The target is a DUF3718 domain-containing protein from Ferrimonas: MKTLLLASAVLMTTTVGATEFVAADNSRETKLCMAAATANTLQMNVAIDRSGYKLQSIARGIACNDEPINFFAARYNDDQRVVDRLNRHSRTKAKVNITDLARNENKTIIIGGSAVQ

The starting antibody Fv, with heavy (HC) and light (LC) chains each numbered sequentially: VH: QVQLVQSGAEVKKPGSSVKVSCKASGGTFGFQRFSWVRQAPGQGLEWMGWILPIVGTTNYAQKFQGRVIITADESSNTAYMELNSLKSEDTAVYYCAKHATPSDLDDDPNSYLIIDIWGQGTMVTVSS VL: DIVLTQTPLSLPVSLGDQASISCRSSQSLSEKVSVNLLHWYLQKPGQSPKLLIYKASNRASGVPDRFSGSGSGTDFTLKISRVEAEDLGVYFCSQVSLGPTYTFGAGTKLELK

Predicted starting complex, target first:
Amino acid sequence: MKTLLLASAVLMTTTVGATEFVAADNSRETKLCMAAATANTLQMNVAIDRSGYKLQSIARGIACNDEPINFFAARYNDDQRVVDRLNRHSRTKAKVNITDLARNENKTIIIGGSAVQ
Amino acid sequence: QVQLVQSGAEVKKPGSSVKVSCKASGGTFGFQRFSWVRQAPGQGLEWMGWILPIVGTTNYAQKFQGRVIITADESSNTAYMELNSLKSEDTAVYYCAKHATPSDLDDDPNSYLIIDIWGQGTMVTVSS
Amino acid sequence: DIVLTQTPLSLPVSLGDQASISCRSSQSLSEKVSVNLLHWYLQKPGQSPKLLIYKASNRASGVPDRFSGSGSGTDFTLKISRVEAEDLGVYFCSQVSLGPTYTFGAGTKLELK
């Protein structure tokens, strides 16, 4: 008798305050977008290193929920150092918006990342 | 307001291919996700795939994997869907549709997942 | 794949009637994520679909308040409190699976008796 064990895909979920961030898939682009929304600067460094992308390639070539990763980070990440680092390597600088941070309350946000091929 | 205008109706023979165009006006084309959805006569809607033009990434429904090619041309603000190896059961109206942005849906951060504005549709008839 | 089953497939009404349309999913839409990505569209005769309700209960811009959506998990309902002539057509529910990927119900035709 042959038993086939099927591993279910595990969604990565990270909670920051009352907001739940859920990864839409297992791609390295989505993992970078999860970090861009939720990581502090040390965690972001680890995420970048594990991605196999160079920082400039990330800052210029990754879209998160259909916007550039630096704009996405500016919207959701409260660690300004993460936002500033992505901005320095991006083609267009994202403005930090305190109003956008205030709108990030008691929600589930599904994060999907994509890369320029 | 974003508007989507599709190419005209086509009549095709089995085994051939069709390429339908979808020209977008309004909004920022590259950051708008576009889906293709078809509707066979008297039947429901069937999602085929999407493209995000700024990065060129696609995702295809498993049923169409290997037969569908979705592309975009930012210089002309036009998305394309090509369906190969046509069969009579591919007779349908083919819609392009854009996904919402947060500004479309009360600043909802999940708006990119929601199909919002649809083109007028393109009838493709496959008959011998 | 998540299957959406709509009932009824045809709903004959008189103008001014209340109408209720059901959409049942083969799997809970709120088990893996804490949001119901279930949407309703109206396709009027000869037209393309238009978004009515997103995330189970939110009306899209310009949709009259006689339309309301409710439900969670596996069972969802669209209600029209007083049917008008412009409400006639085919109603589809739609869901988003992660990936993202999409499926639609078979539709419910709202038509005059």
């Amino acid at each position: 008798m042959k038993t086939l064990l099927l591993a279910s895909a595990v969604l990565m979920t990270t909670t920051v305050g009352a907001t739940e961030f859920v990864a839409a898939d297992n791609s390295r682009e989505t993992k970078l977008c999860m970090a861009a929304a939720t990581a502090n600067t040390l965690q972001m460094n680890v995420a970048i290193d594990r991605s196999g992308y160079k920082l400039q390639s990330i800052a210029r070539g990754i879209a998160c929920n259909d916007e550039p990763i630096n704009f996405f980070a500016a919207r959701y990440n409260d660690d300004q150092r993460v936002v500033d680092r992505l901005n320095r390597h991006s083609r267009t600088k994202a403005k930090v918006n305190i109003t956008d941070l205030a709108r990030n309350e008691n929600k589930t946000i599904i994060i999907g990342g994509s890369a320029v091929q | 307001q974003v508007q989507l205008v599709q190419s005209g109706a086509e009549v095709k023979k089995p085994g051939s291919s069709v390429k339908v165009s979808c020209k977008a006006s309004g909004g920022t084309f590259g950051f708008q996700r576009f889906s293709w959805v078809r509707q066979a006569p008297g039947q429901g809607l069937e999602w085929m795939g999407w493209i995000l033009p700024i990065v060129g990434t696609t995702n295809y429904a498993q049923k169409f994997q290997g037969r569908v090619i979705i592309t975009a041309d930012e210089s002309s603000n036009t998305a394309y869907m090509e369906l190969n190896s046509l069969k009579s059961e591919d007779t349908a109206v083919y819609y392009c549709a854009k996904h919402a942005t947060p500004s479309d849906l009360d600043d909802d951060p999940n708006s990119y997942l929601i199909i919002d504005i649809w083109g007028q549709g393109t009838m493709v008839t496959v008959s011998s | 794949d998540i299957v959406l089953t709509q009932t009824p497939l045809s709903l004959p009404v008189s103008l001014g009637d209340q109408a209720s349309i059901s959409c049942r999913s083969s799997q809970s839409l709120s088990e893996k994520v804490s949001v119901n990505l279930l949407h309703w569209y109206l396709q009027k005769p000869g037209q393309s679909p238009k978004l009515l309700i997103y995330k189970a209960s939110n009306r899209a811009s310009g949709v009259p308040d006689r339309f309301s959506g409710s439900g969670s998990g596996t069972d969802f309902t669209l209600k029209i409190s007083r049917v008008e002539a412009e409400d006639l057509g085919v109603y589809f529910c739609s869901q988003v699976s992660l990936g993202p990927t999409y499926t639609f119900g078979a539709g419910t035709k709202l038509e005059l008796k």

Every structure and outcome here is a model's prediction, not an experimental measurement.

Round 1. Do HC D107W and LC L37Y strengthen binding to the target?

Result: No, predicted binding gets far weaker. HC D107 has no steady target contact in the starting design, while LC L37, in CDR-L1, rests on target I110. With both aromatics in place, the model cannot settle on a binding pose. Tyrosine may crowd I110, though the tryptophan could also be responsible. The starting design remains the template.

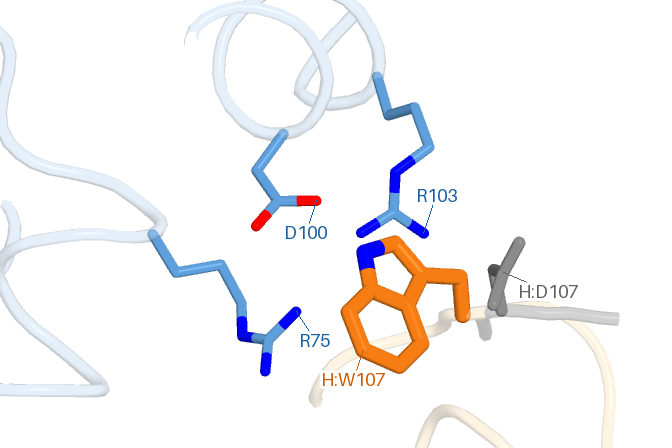
HC D107W laid onto the earlier pose near target R75, D100 and R103, with the old side chain gray, the new one orange and target residues blue. Throughout, dashed lines are the polar contacts of just the one model drawn; some don't hold up in repeat predictions, and the text doesn't count them.

Round 2. True or false: the HC F31Y, HC V55L variant would outperform the template.

Result: True, it is predicted to bind better. In CDR-H1, tyrosine keeps phenylalanine's contacts with target E67 and P68 and adds A63 and D66. In CDR-H2, leucine keeps valine's contacts with target A115 and V116, reaches A63 and S114, and forms a backbone hydrogen bond with Q117. HC P109 also gains a backbone hydrogen bond to target N65.

Both side chains grow modestly, plausibly filling spare room around target A63, though their separate contributions are unknown. This variant becomes the template.

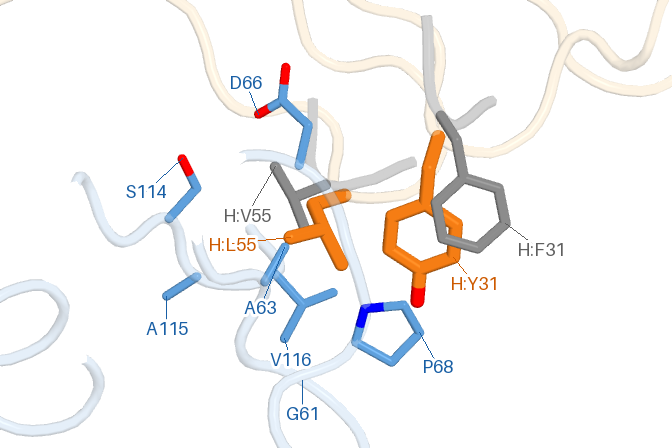
HC V55L and HC F31Y with target G61, A63, D66, P68 and S114 to V116.

Round 3. Is binding preserved with HC L52A and HC L113Y?

Result: No, predicted binding is sharply reduced. In the template, HC L52 in CDR-H2 lies against target D66, and HC L113 in CDR-H3 against target I110. The variant has no reliable pose. Alanine may leave a gap, or tyrosine may be too bulky for its hydrophobic spot. Both leucines stay.

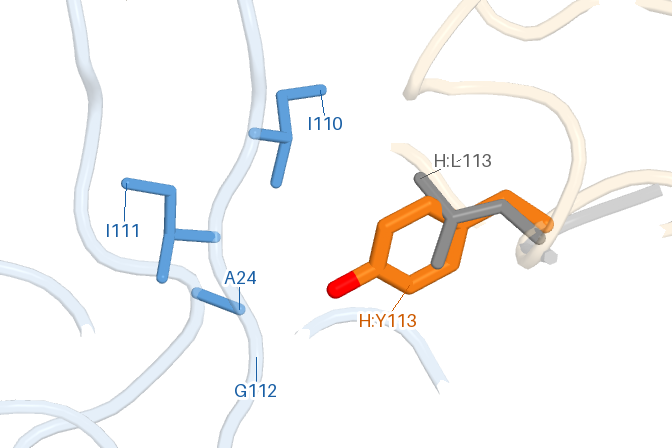
HC L113Y laid onto the earlier pose, with target A24 and I110 to G112.

Round 4. Do HC T58I and HC N110E strengthen binding?

Result: No, modelled binding gets much weaker. HC T58 makes no lasting contact, but HC N110 in CDR-H3 hydrogen-bonds to the backbone of target T108 and I110. An asparagine amide can both donate and accept hydrogen bonds along a strand, whereas charged glutamate is longer and only accepts. That may be why no convincing pose emerges, although HC T58I could contribute. Neither is kept.

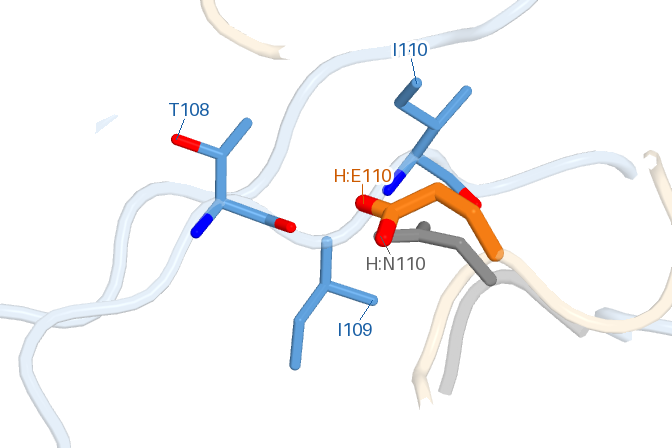
HC N110E laid onto the earlier pose, beside target T108, I109 and I110.

Round 5. True or false: the HC P102L, HC S111A variant would outperform the template.

Result: True, the model expects better binding. Neither CDR-H3 position has a steady target contact beforehand. The new leucine reaches R75 in a target helix, where arginine's long aliphatic stem can offer a packing surface. HC A111 stays out of contact, but an effect on loop shape is possible, so leucine cannot take sole credit. Both join the template.

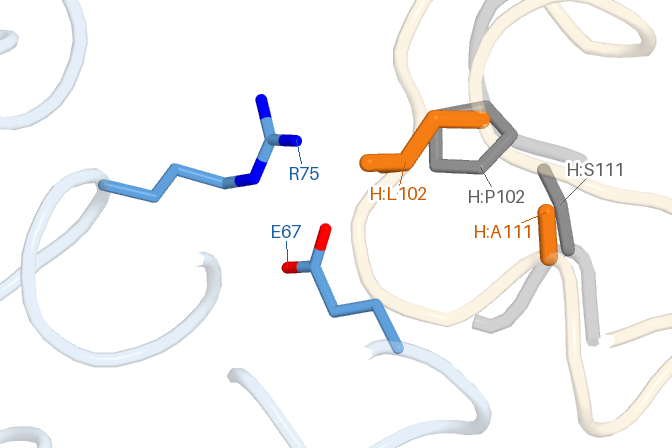
HC P102L and HC S111A with target E67 and R75.

Round 6. Is binding preserved with HC G56R and HC L113G?

Result: No, it falls steeply in the prediction. HC G56 only grazes target Q117 in the template, while HC L113 covers target I110. Glycine removes that cover and may loosen CDR-H3, while arginine adds bulk and charge to CDR-H2. The model finds no dependable pose, leaving the cause open. The template is unchanged.

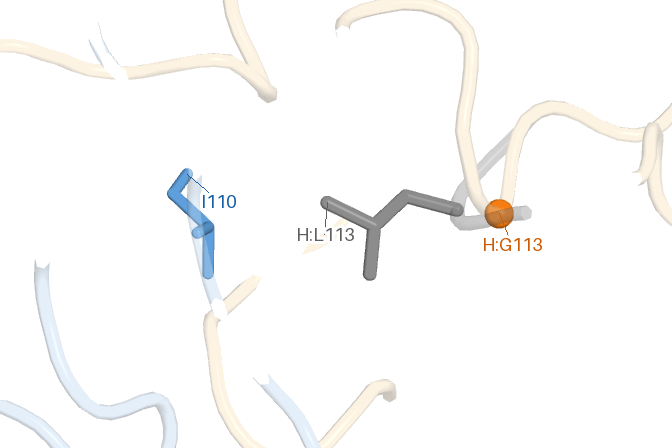
HC L113G laid onto the earlier pose, next to target I110.

Round 7. Do HC T57I and LC Y102F strengthen binding?

Result: No, predicted binding is far weaker. HC T57 in CDR-H2 touches target S114 and hydrogen-bonds to the backbone of A115. Isoleucine touches both residues but has no hydroxyl, and the bond disappears. HC L55 also loses its backbone bond to target Q117, and HC Y31 loses contact with target D66 and E67.

LC position 102 has no steady contact before or after, so the missing threonine hydroxyl is the likelier cause. Both substitutions are dropped.

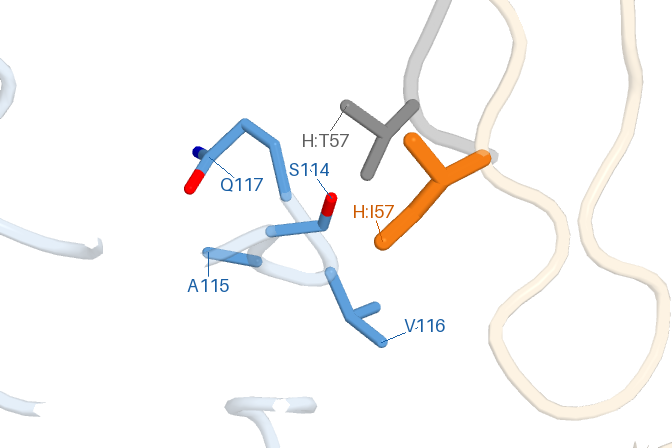
HC T57I with target S114, A115, V116 and Q117.

Round 8. True or false: the HC L52W, LC S97T variant would outperform the template.

Result: False, it is predicted to underperform badly. Tryptophan replaces the leucine lying against target D66, while LC S97 in CDR-L3 has no stable contact to lose. No trustworthy pose results. Given round 3, HC position 52 may need a medium-sized side chain, though neither round changes it alone. The template stands.

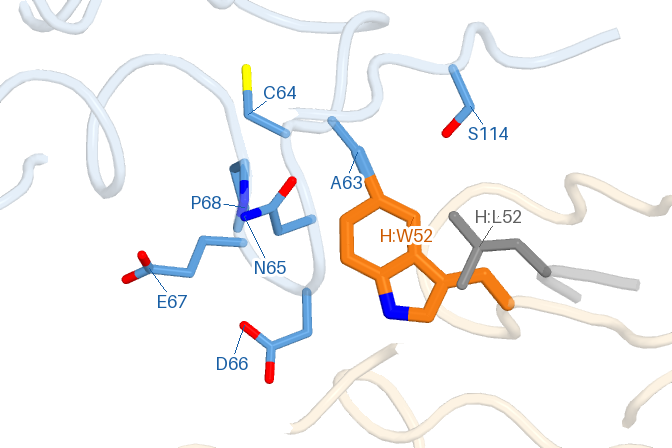
HC L52W with target A63 to P68 and S114.

Round 9. Is binding preserved with HC L52Y and LC V35R?

Result: No, computed binding is greatly reduced. Another ring replaces the leucine beside target D66, and a long, charged arginine replaces the CDR-L1 valine that sits on target T108 and I110. Either could spoil a close fit, and the model cannot place the variant with confidence. Neither carries forward.

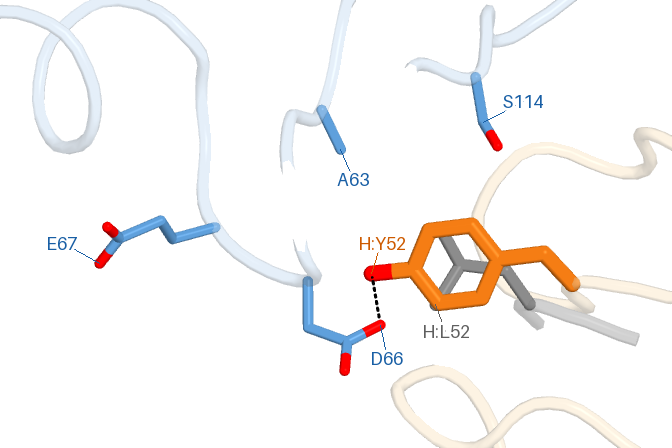
HC L52Y with target A63, D66, E67 and S114.

Round 10. Do HC L55F and HC P109A strengthen binding?

Result: No, predicted binding stays about the same. Phenylalanine keeps leucine's packing partners and extends to target G61 and I62, but the backbone bond to Q117 is lost, so gain and loss may cancel. In CDR-H3, alanine retains proline's contact with target I109 and its backbone bond to N65, suggesting the ring is dispensable. The template keeps HC L55 and P109.

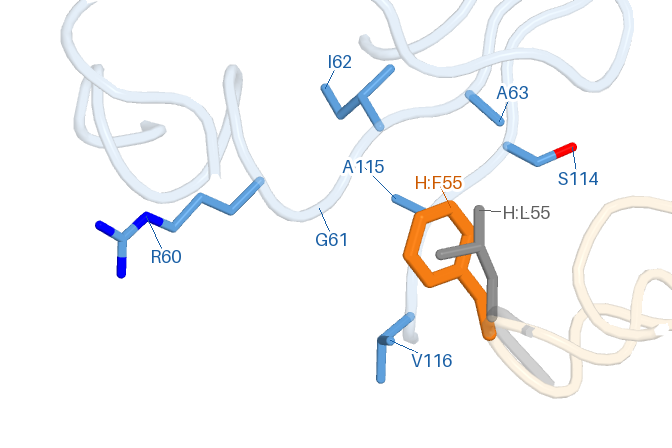
HC L55F with target R60 to A63 and S114 to V116.

Round 11. True or false: the HC G56A, LC T101I variant would outperform the template.

Result: False, the two roughly tie in the model. Alanine's methyl turns a glancing touch on target Q117 into packing, while LC position 101 in CDR-L3 remains out of steady contact. Q117 is the last residue of the target sequence and may be too mobile to reward a small extra contact. Neither is adopted.

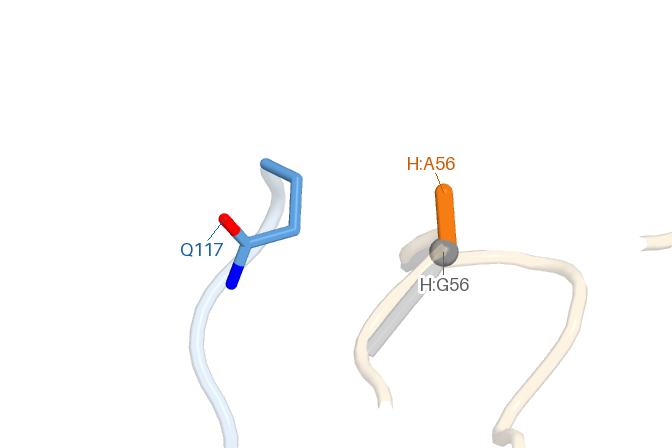
HC G56A beside target Q117.

Round 12. Is binding preserved with HC N110S and LC G99S?

Result: No, it is predicted to drop sharply. The antibody adopts a different pose, in which HC S110 merely brushes target A23 and A24 and the backbone bonds to T108 and I110 are gone. LC position 99 loses its light touch on target A24. As in round 4, asparagine's reach and amide may be hard to replace, though losing the CDR-L3 glycine could matter too. The template holds.

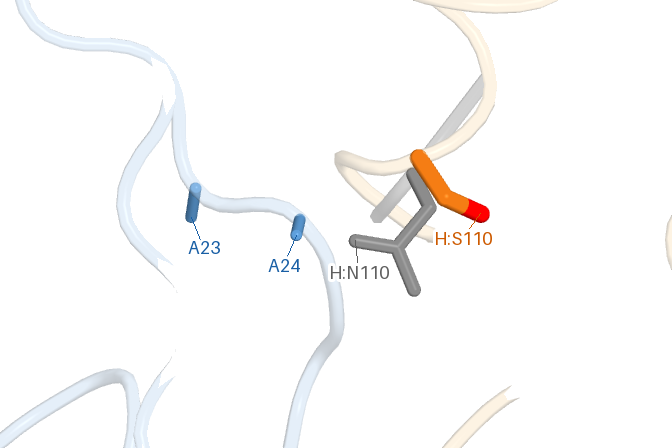
HC N110S with target A23 and A24, the old binder laid onto the new pose.

Round 13. Do HC P109I and LC S97G strengthen binding?

Result: No, expected binding is much weaker. HC P109 touches target I109 and bonds through its backbone to N65, while LC S97 has no steady contact. The variant yields no credible pose. Since alanine is tolerated at HC position 109, isoleucine's branched bulk is a more plausible problem than losing proline. Glycine might also destabilize CDR-L3. Both are discarded.

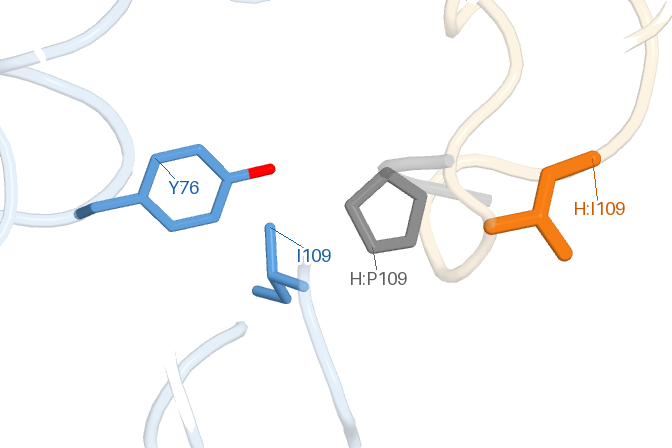
HC P109I laid onto the earlier pose, with target Y76 and I109.

Round 14. True or false: the LC N36L, LC P100L variant would outperform the template.

Result: True, predicted binding improves. Neither original residue holds a steady contact. Now LC L36 in CDR-L1 lies on target T108 and I110, and LC L100 in CDR-L3 meets target A24. The pose shifts, and HC Y112 trades packing on target I110 for G112. HC L102 leaves target R75, and LC S34 loses its hydrogen bond to target E20. The added hydrophobic packing apparently outweighs these losses, and both leucines are kept.

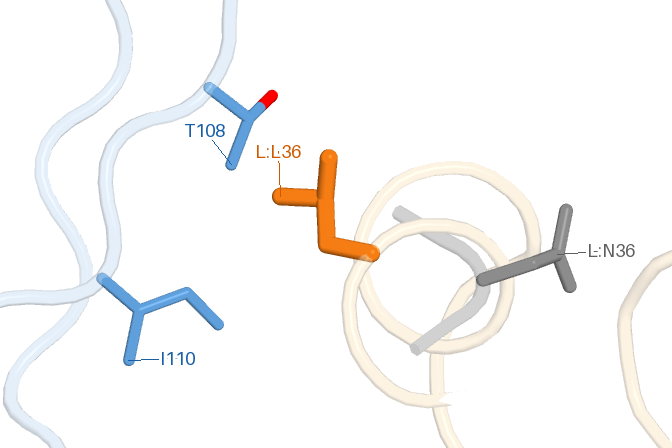
LC N36L with target T108 and I110.

The best design overall carries HC F31Y, V55L, P102L and S111A with LC N36L and P100L. It has a confidently modelled interface and is predicted to bind far better than the start: VH: QVQLVQSGAEVKKPGSSVKVSCKASGGTFGYQRFSWVRQAPGQGLEWMGWILPILGTTNYAQKFQGRVIITADESSNTAYMELNSLKSEDTAVYYCAKHATLSDLDDDPNAYLIIDIWGQGTMVTVSS VL: DIVLTQTPLSLPVSLGDQASISCRSSQSLSEKVSVLLLHWYLQKPGQSPKLLIYKASNRASGVPDRFSGSGSGTDFTLKISRVEAEDLGVYFCSQVSLGLTYTFGAGTKLELK

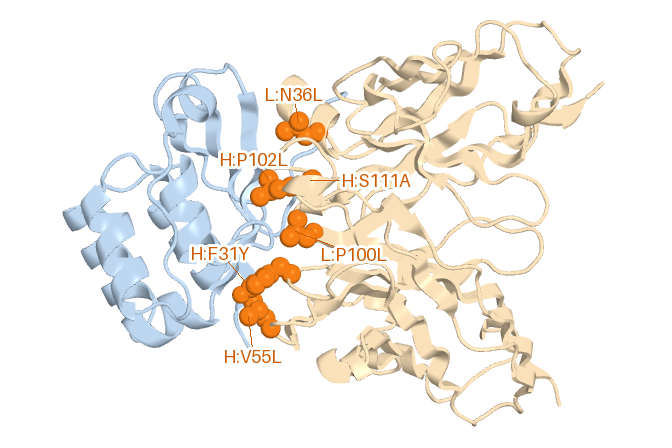
The final complex, with the target pale blue, the binder pale orange and side chains that differ from the start as orange spheres.

On this target, the predictions favor aliphatic side chains around I110, supplied by HC L113, LC L36 and LC L37. LC V33, L98 and L100 extend that hydrophobic surface to target V22, L11 and A24, respectively. The backbone from target T108 to A115 wants well-placed polar partners: the amide of HC N110 and the hydroxyls of HC Y112 and T57.

In the target loop from N65 to P68, HC Y112 hydrogen-bonds to N65, HC R33 forms a salt bridge with D66, and HC Y31 and L52 provide packing. HC position 55 suits a sizeable hydrophobic residue, leucine or phenylalanine, while HC position 109 accepts a compact proline or alanine.

The predictions discourage replacing HC T57 or N110, shrinking or enlarging HC L52 or L113, and putting bulk at HC position 109, tyrosine at LC position 37 or arginine at LC position 35. Because every substitution comes paired with another, these are cautions rather than isolated effects.